# Side-chain changes in a minibinder against YdgT

## The target and its site

YdgT is a small transcription modulator from Salmonella paratyphi A.

Target sequence: MTVQDYLLKFRKISSLESLEKLFDHLNYTLTDDMDIVNMYRAADHRRAELVSGGRLFDVGQVPQSVWRYVQ

The site studied here was largely helical. It ran from Phe23 past Asp33, Met34, Val37 and Tyr40 to a charged cluster of Arg41, Asp44 and Arg47. It also took in the loop around Gly60 and Val62, the helical residues Gln64 and Trp67, and the terminal Gln71.

Starting minibinder, 81 residues: NKEEEFQRRAAKLAIEVFEKHPKNETSQLILEKLKEKAEKGPVPTSVLDGIIEYIMMQAFGPSEDASKMSPEEKIAFLKSL

Predicted complex (target, then binder):
Amino acid sequence: MTVQDYLLKFRKISSLESLEKLFDHLNYTLTDDMDIVNMYRAADHRRAELVSGGRLFDVGQVPQSVWRYVQ
Amino acid sequence: NKEEEFQRRAAKLAIEVFEKHPKNETSQLILEKLKEKAEKGPVPTSVLDGIIEYIMMQAFGPSEDASKMSPEEKIAFLKSL
Repeated sequence: MTVQDYLLKFRKISSLESLEKLFDHLNYTLTDDMDIVNMYRAADHRRAELVSGGRLFDVGQVPQSVWRYVQ
Repeated sequence: NKEEEFQRRAAKLAIEVFEKHPKNETSQLILEKLKEKAEKGPVPTSVLDGIIEYIMMQAFGPSEDASKMSPEEKIAFLKSL
């Protein structure tokens, strides 16, 4: 699955708490390295959206200034 | 071969970038995965491209496809960090 595919799954979630539960589940179940890396990238992207008041960014288009707010 | 040599070199440089610039929990998870994979052999180029794109986006914001970069451009980018 691509970064975009995982991002769409995470976009069904509106809270950081629910996102971390889905992330933990995927991190436990995924075995393909490409899927794992793409999922990690999508999760960070969604964290950036949620800390930006729910603003949506296209993949690869998160402003640099937003990353300071992502744990 | 040339591709495996690139893969080993790019993985080593990417590990160094993450160790020098710890950012967040996701970057630590990527570093741990990358170290584990690199110990077992060359890291596939597609995996390295995803890691390079992640580094570009966090360091500079809006980023482009790493797959469009030459191996030399990828190495130079990683060395610049």

The binder met this surface mainly through its second and third helices and their adjoining loops. All structures and all shifts in binding described here were computed, and none was checked by experiment. Each design carried one change and was compared with the current lead, initially the starting sequence.

## The second helix and the interface margins

The change L29W replaced a second-helix leucine that rested against target Phe23 and Tyr40. Predicted binding was reduced. The tryptophan kept both partners and reached target Asn27, but binder Glu25 came near target Glu20, and binder Ser46 lost contact with target Met34. Accommodating the larger ring may have disturbed the fit elsewhere.

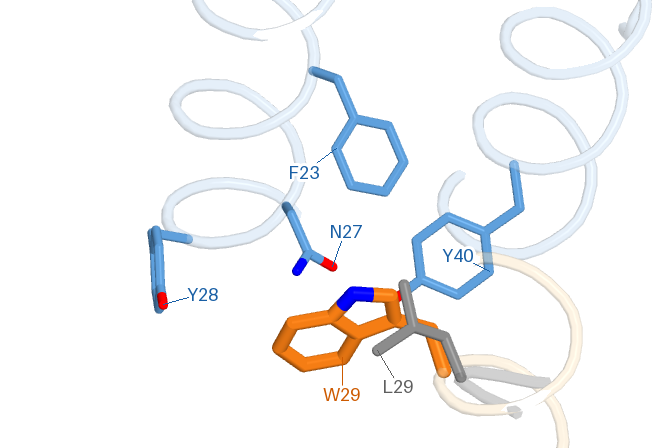
L29W with target Phe23, Asn27, Tyr28 and Tyr40, showing the old side chain in gray, the new one in orange and target residues in blue. These views use one predicted model apiece and draw its polar contacts as dashes; the text counts only contacts that most of the models share.

In the loop after the third helix, P62Y altered a proline that touched target Gln61 and Val62. Predicted binding was essentially unchanged. The tyrosine retained only Gln61, and the ring appeared to offer no net advantage at this margin.

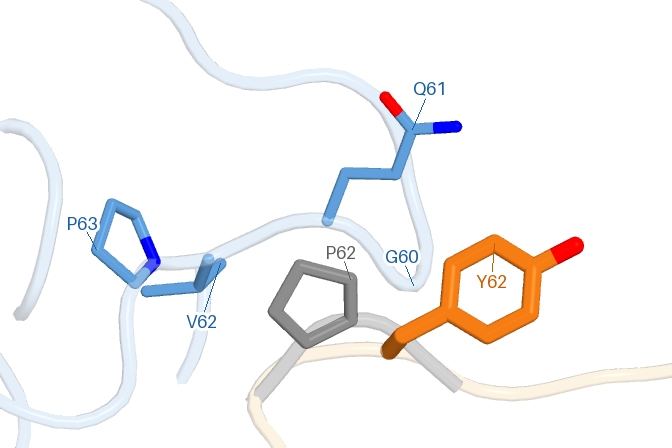
P62Y beside the target loop from Gly60 to Pro63.

Binder Ile30, in the second helix, lay against target Tyr40 before the change I30Y. This design was predicted to bind far worse. The tyrosine touched target Val37 and Tyr40 and hydrogen-bonded to the backbone of Val37 and Arg41, yet binder Thr26, Lys33 and Ser46 each lost a packing contact. The long side chain probably gained its contacts at the expense of the surrounding interface.

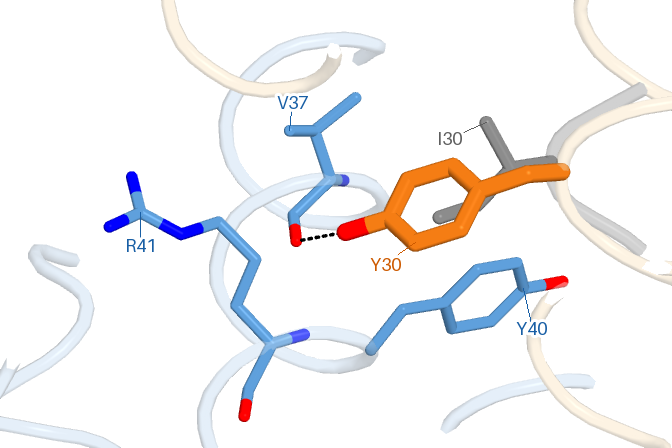
I30Y with target Val37, Tyr40 and Arg41.

F60Y added a hydroxyl to a third-helix phenylalanine that only grazed target Gln64. The change was computed to be neutral. The tyrosine remained just as peripheral, which likely left the hydroxyl little to contribute.

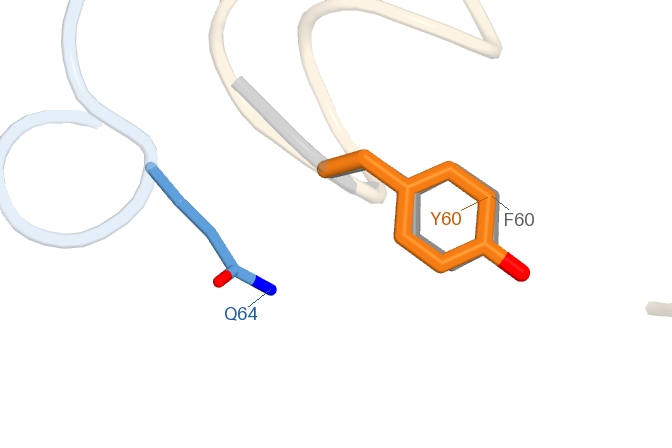
F60Y near target Gln64.

Just before the second helix, N24H replaced an asparagine that hydrogen-bonded to target Asp44 and touched Gln71. The modelled interaction stayed about as strong. Histidine still touched Gln71 and now bonded to its backbone, so one hydrogen bond may have compensated for the other. None of these changes was carried forward.

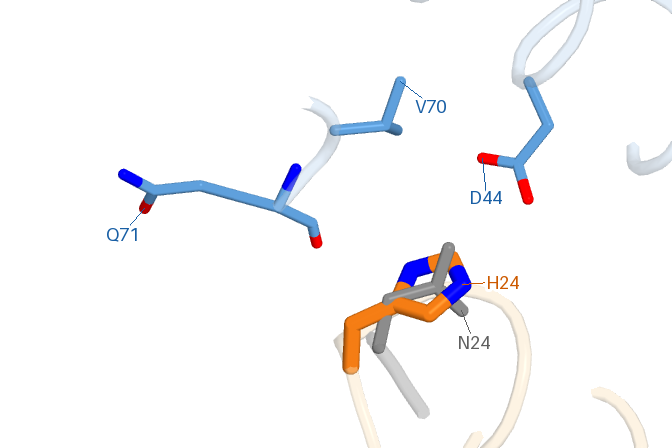
N24H with target Asp44, Val70 and Gln71.

## The third helix at the charged cluster

Binder Tyr54 lay across target Arg41 and Asp44 and hydrogen-bonded to the aspartate. With Y54K, the modelled interaction got weaker. Lysine formed a salt bridge with Asp44 and a hydrogen bond to the target Gln71 backbone, but also approached the positive Arg47. The binder shifted, its Asn24 lost both partners, and its Glu25 neared target Glu20 and Asp24. Repulsion and displacement plausibly outweighed the salt bridge.

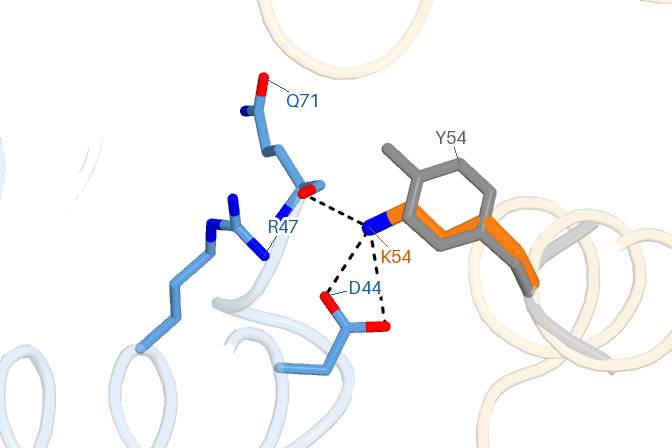
Y54K with target Asp44, Arg47 and Gln71, the old binder superimposed on the new pose.

Y54E put the opposite charge in place of the same tyrosine, beside target Arg41 and Asp44. Predicted binding was greatly reduced. Glutamate paired with Arg41 but sat close to Asp44, and the backbone hydrogen bond from binder Met57 to target Trp67 disappeared. Either charge thus met a like charge in this mixed cluster, which suggests why the neutral tyrosine suited it better.

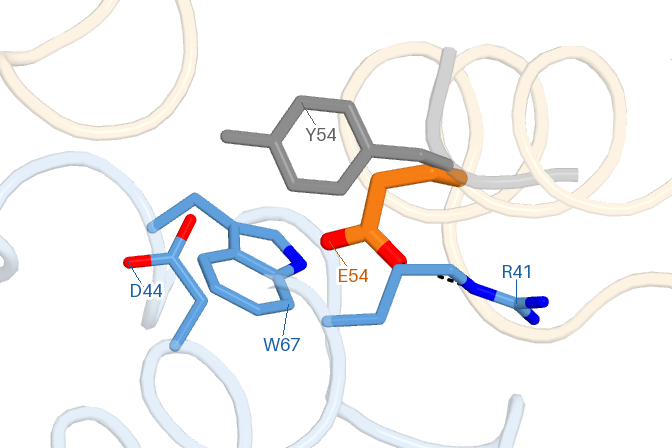
Y54E with target Arg41, Asp44 and Trp67.

One helical turn along, Q58Y replaced a glutamine that hydrogen-bonded to target Asp44 and leaned on Trp67. The design was predicted to bind about as well as the current lead. Tyrosine reproduced both interactions and also packed against Asp44, apparently filling much the same role.

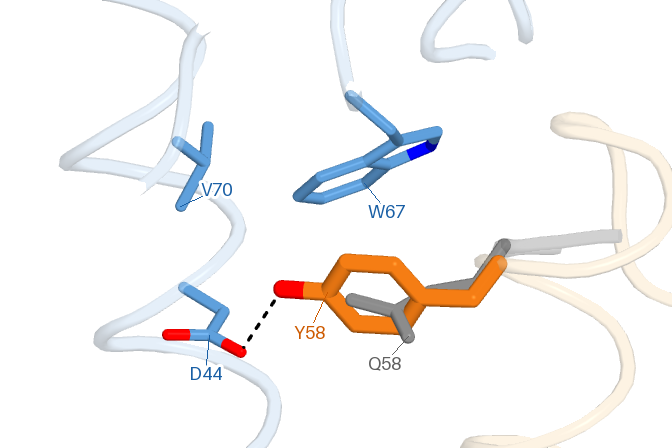
Q58Y with target Asp44, Trp67 and Val70.

Q58M exchanged that glutamine, with its contacts to target Asp44 and Trp67, for a nonpolar residue. No appreciable difference in binding was predicted. Methionine kept the Trp67 contact without the hydrogen bond, implying that this bond was dispensable. The starting sequence remained the current lead.

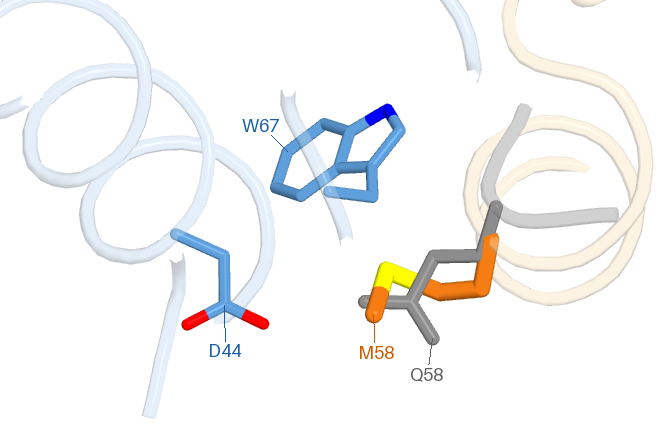
Q58M with target Asp44 and Trp67.

## Opposite the target loop

P62T placed a small polar residue where the binder's proline had met target Gln61 and Val62. Predicted binding was about the same, and the change was not kept. Threonine only brushed the target loop, while binder Gly61 gained a backbone hydrogen bond with Val62. Together with P62Y, this suggested that the side chain here mattered little.

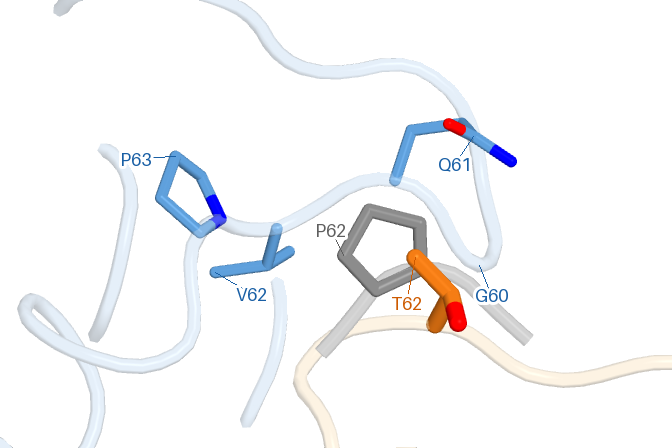
P62T with target Gly60, Gln61, Val62 and Pro63.

In the third helix, M57E replaced a methionine that contacted target Gly60, Val62 and Trp67 and bonded to Trp67 through its backbone. Predicted binding was improved, and this design became the current lead. Glutamate preserved the Gly60 and Trp67 interactions and added hydrogen bonds to the backbone of target Gln61 and Val62. A carboxylate can accept bonds from exposed backbone amides, which may explain its advantage.

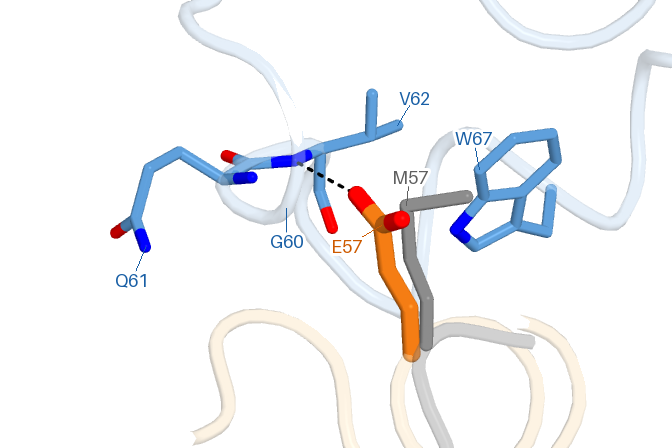
M57E with target Gly60, Gln61, Val62 and Trp67.

## Around target Val37

With Glu57 in place, G50W altered a third-helix glycine that made only marginal contact with target Val37 and Arg41. The change was computed to be strongly unfavorable. The complex could not be modelled reliably, so no new contacts could be assigned. Possibly the helices approached too closely here to admit an indole ring.

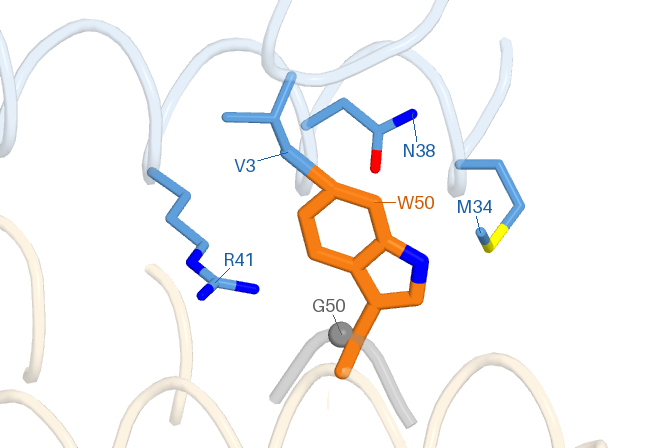
G50W with target Val3, Met34, Asn38 and Arg41.

I30L exchanged the binder isoleucine against target Tyr40 for its isomer. The design was predicted to bind better and became the current lead, carrying both Leu30 and Glu57. Leucine touched target Val37 as well as Tyr40. Tyrosine had also reached Val37, so the benefit more likely came from a shape that fitted without costing neighboring contacts, perhaps aided by leucine's preference for helices.

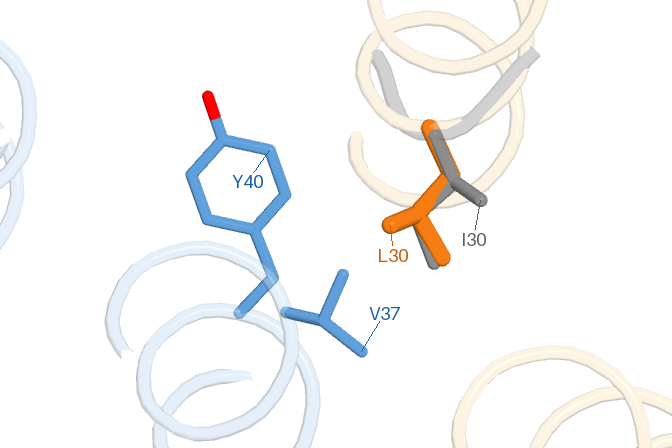
I30L with target Val37 and Tyr40.

## Near the target's C-terminus

At the start of the second helix, E25T replaced a glutamate that, in the current lead, scarcely reached target Gln71. Predicted binding was effectively unchanged, and glutamate was retained. Threonine made two hydrogen bonds with the Gln71 backbone, while binder Gln58 lost its bond to target Asp44. Bonds to a potentially mobile chain end may have been worth little.

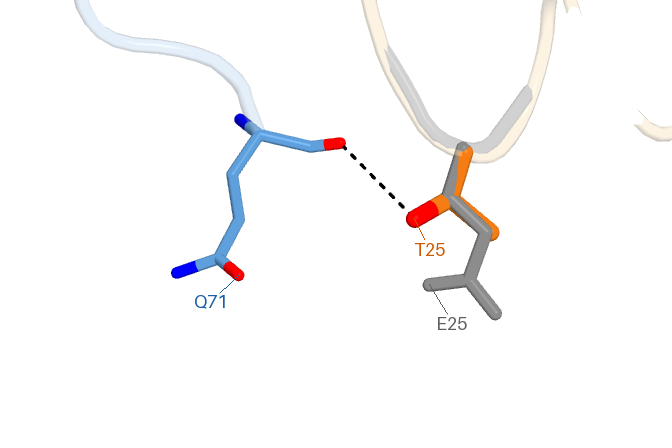
E25T beside target Gln71.

A59H enlarged a third-helix alanine whose backbone hydrogen-bonded to target Gln64. The modelled interaction got slightly stronger, and the change was kept. Histidine made only the same backbone bond. Elsewhere, binder Ser63 gained a backbone bond with target Gly60, and binder Gln58 lost contact with target Trp67. These contacts did not clearly explain the small gain.

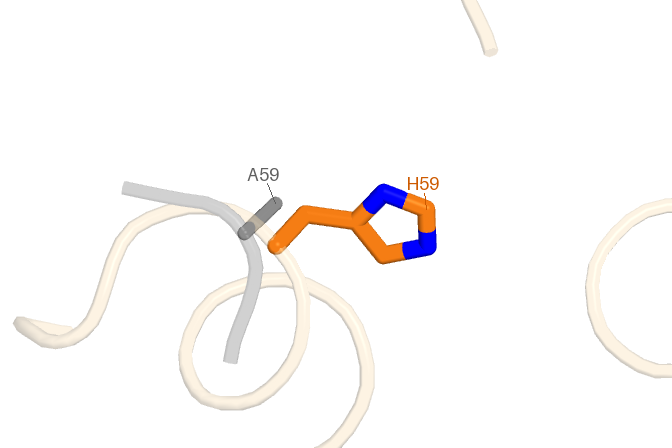
A59H, with no target residue near enough to be drawn.

## What the predictions favor at this site

The best design overall combined I30L, M57E and A59H. It was predicted to bind far better than the starting sequence, and its interface was modelled with confidence.

Final sequence: NKEEEFQRRAAKLAIEVFEKHPKNETSQLLLEKLKEKAEKGPVPTSVLDGIIEYIMEQHFGPSEDASKMSPEEKIAFLKSL

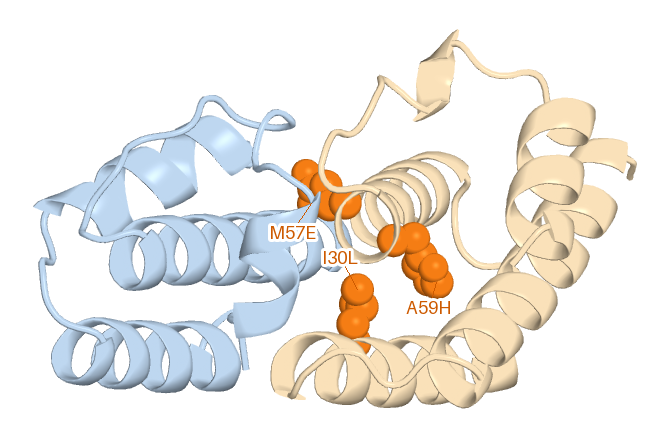
The final complex, with the target in pale blue, the binder in pale orange and side chains differing from the start as orange spheres.

In the final model, binder Asn24, Thr26 and Tyr54 hydrogen-bonded to target Asp44, and Thr26 also bonded to Arg47. Binder Leu29 and Leu30 covered target Tyr40. Salt bridges joined binder Lys37 to target Asp33, and binder Glu53 and Glu57 to target Arg41. Glu57 no longer bonded to the target loop in this model, so its advantage could also have come from charge pairing.

The predictions therefore favor a binder with medium aliphatic side chains at positions 29 and 30, a neutral, hydrogen-bonding tyrosine at 54, glutamate at 57 and, slightly, histidine at 59. Binder positions 24, 25, 58, 60 and 62 tolerated the alternatives tried. The predictions disfavor large aromatic rings at 29 and 30, tryptophan in place of Gly50, and either charge at 54, where the target presents positive and negative groups side by side.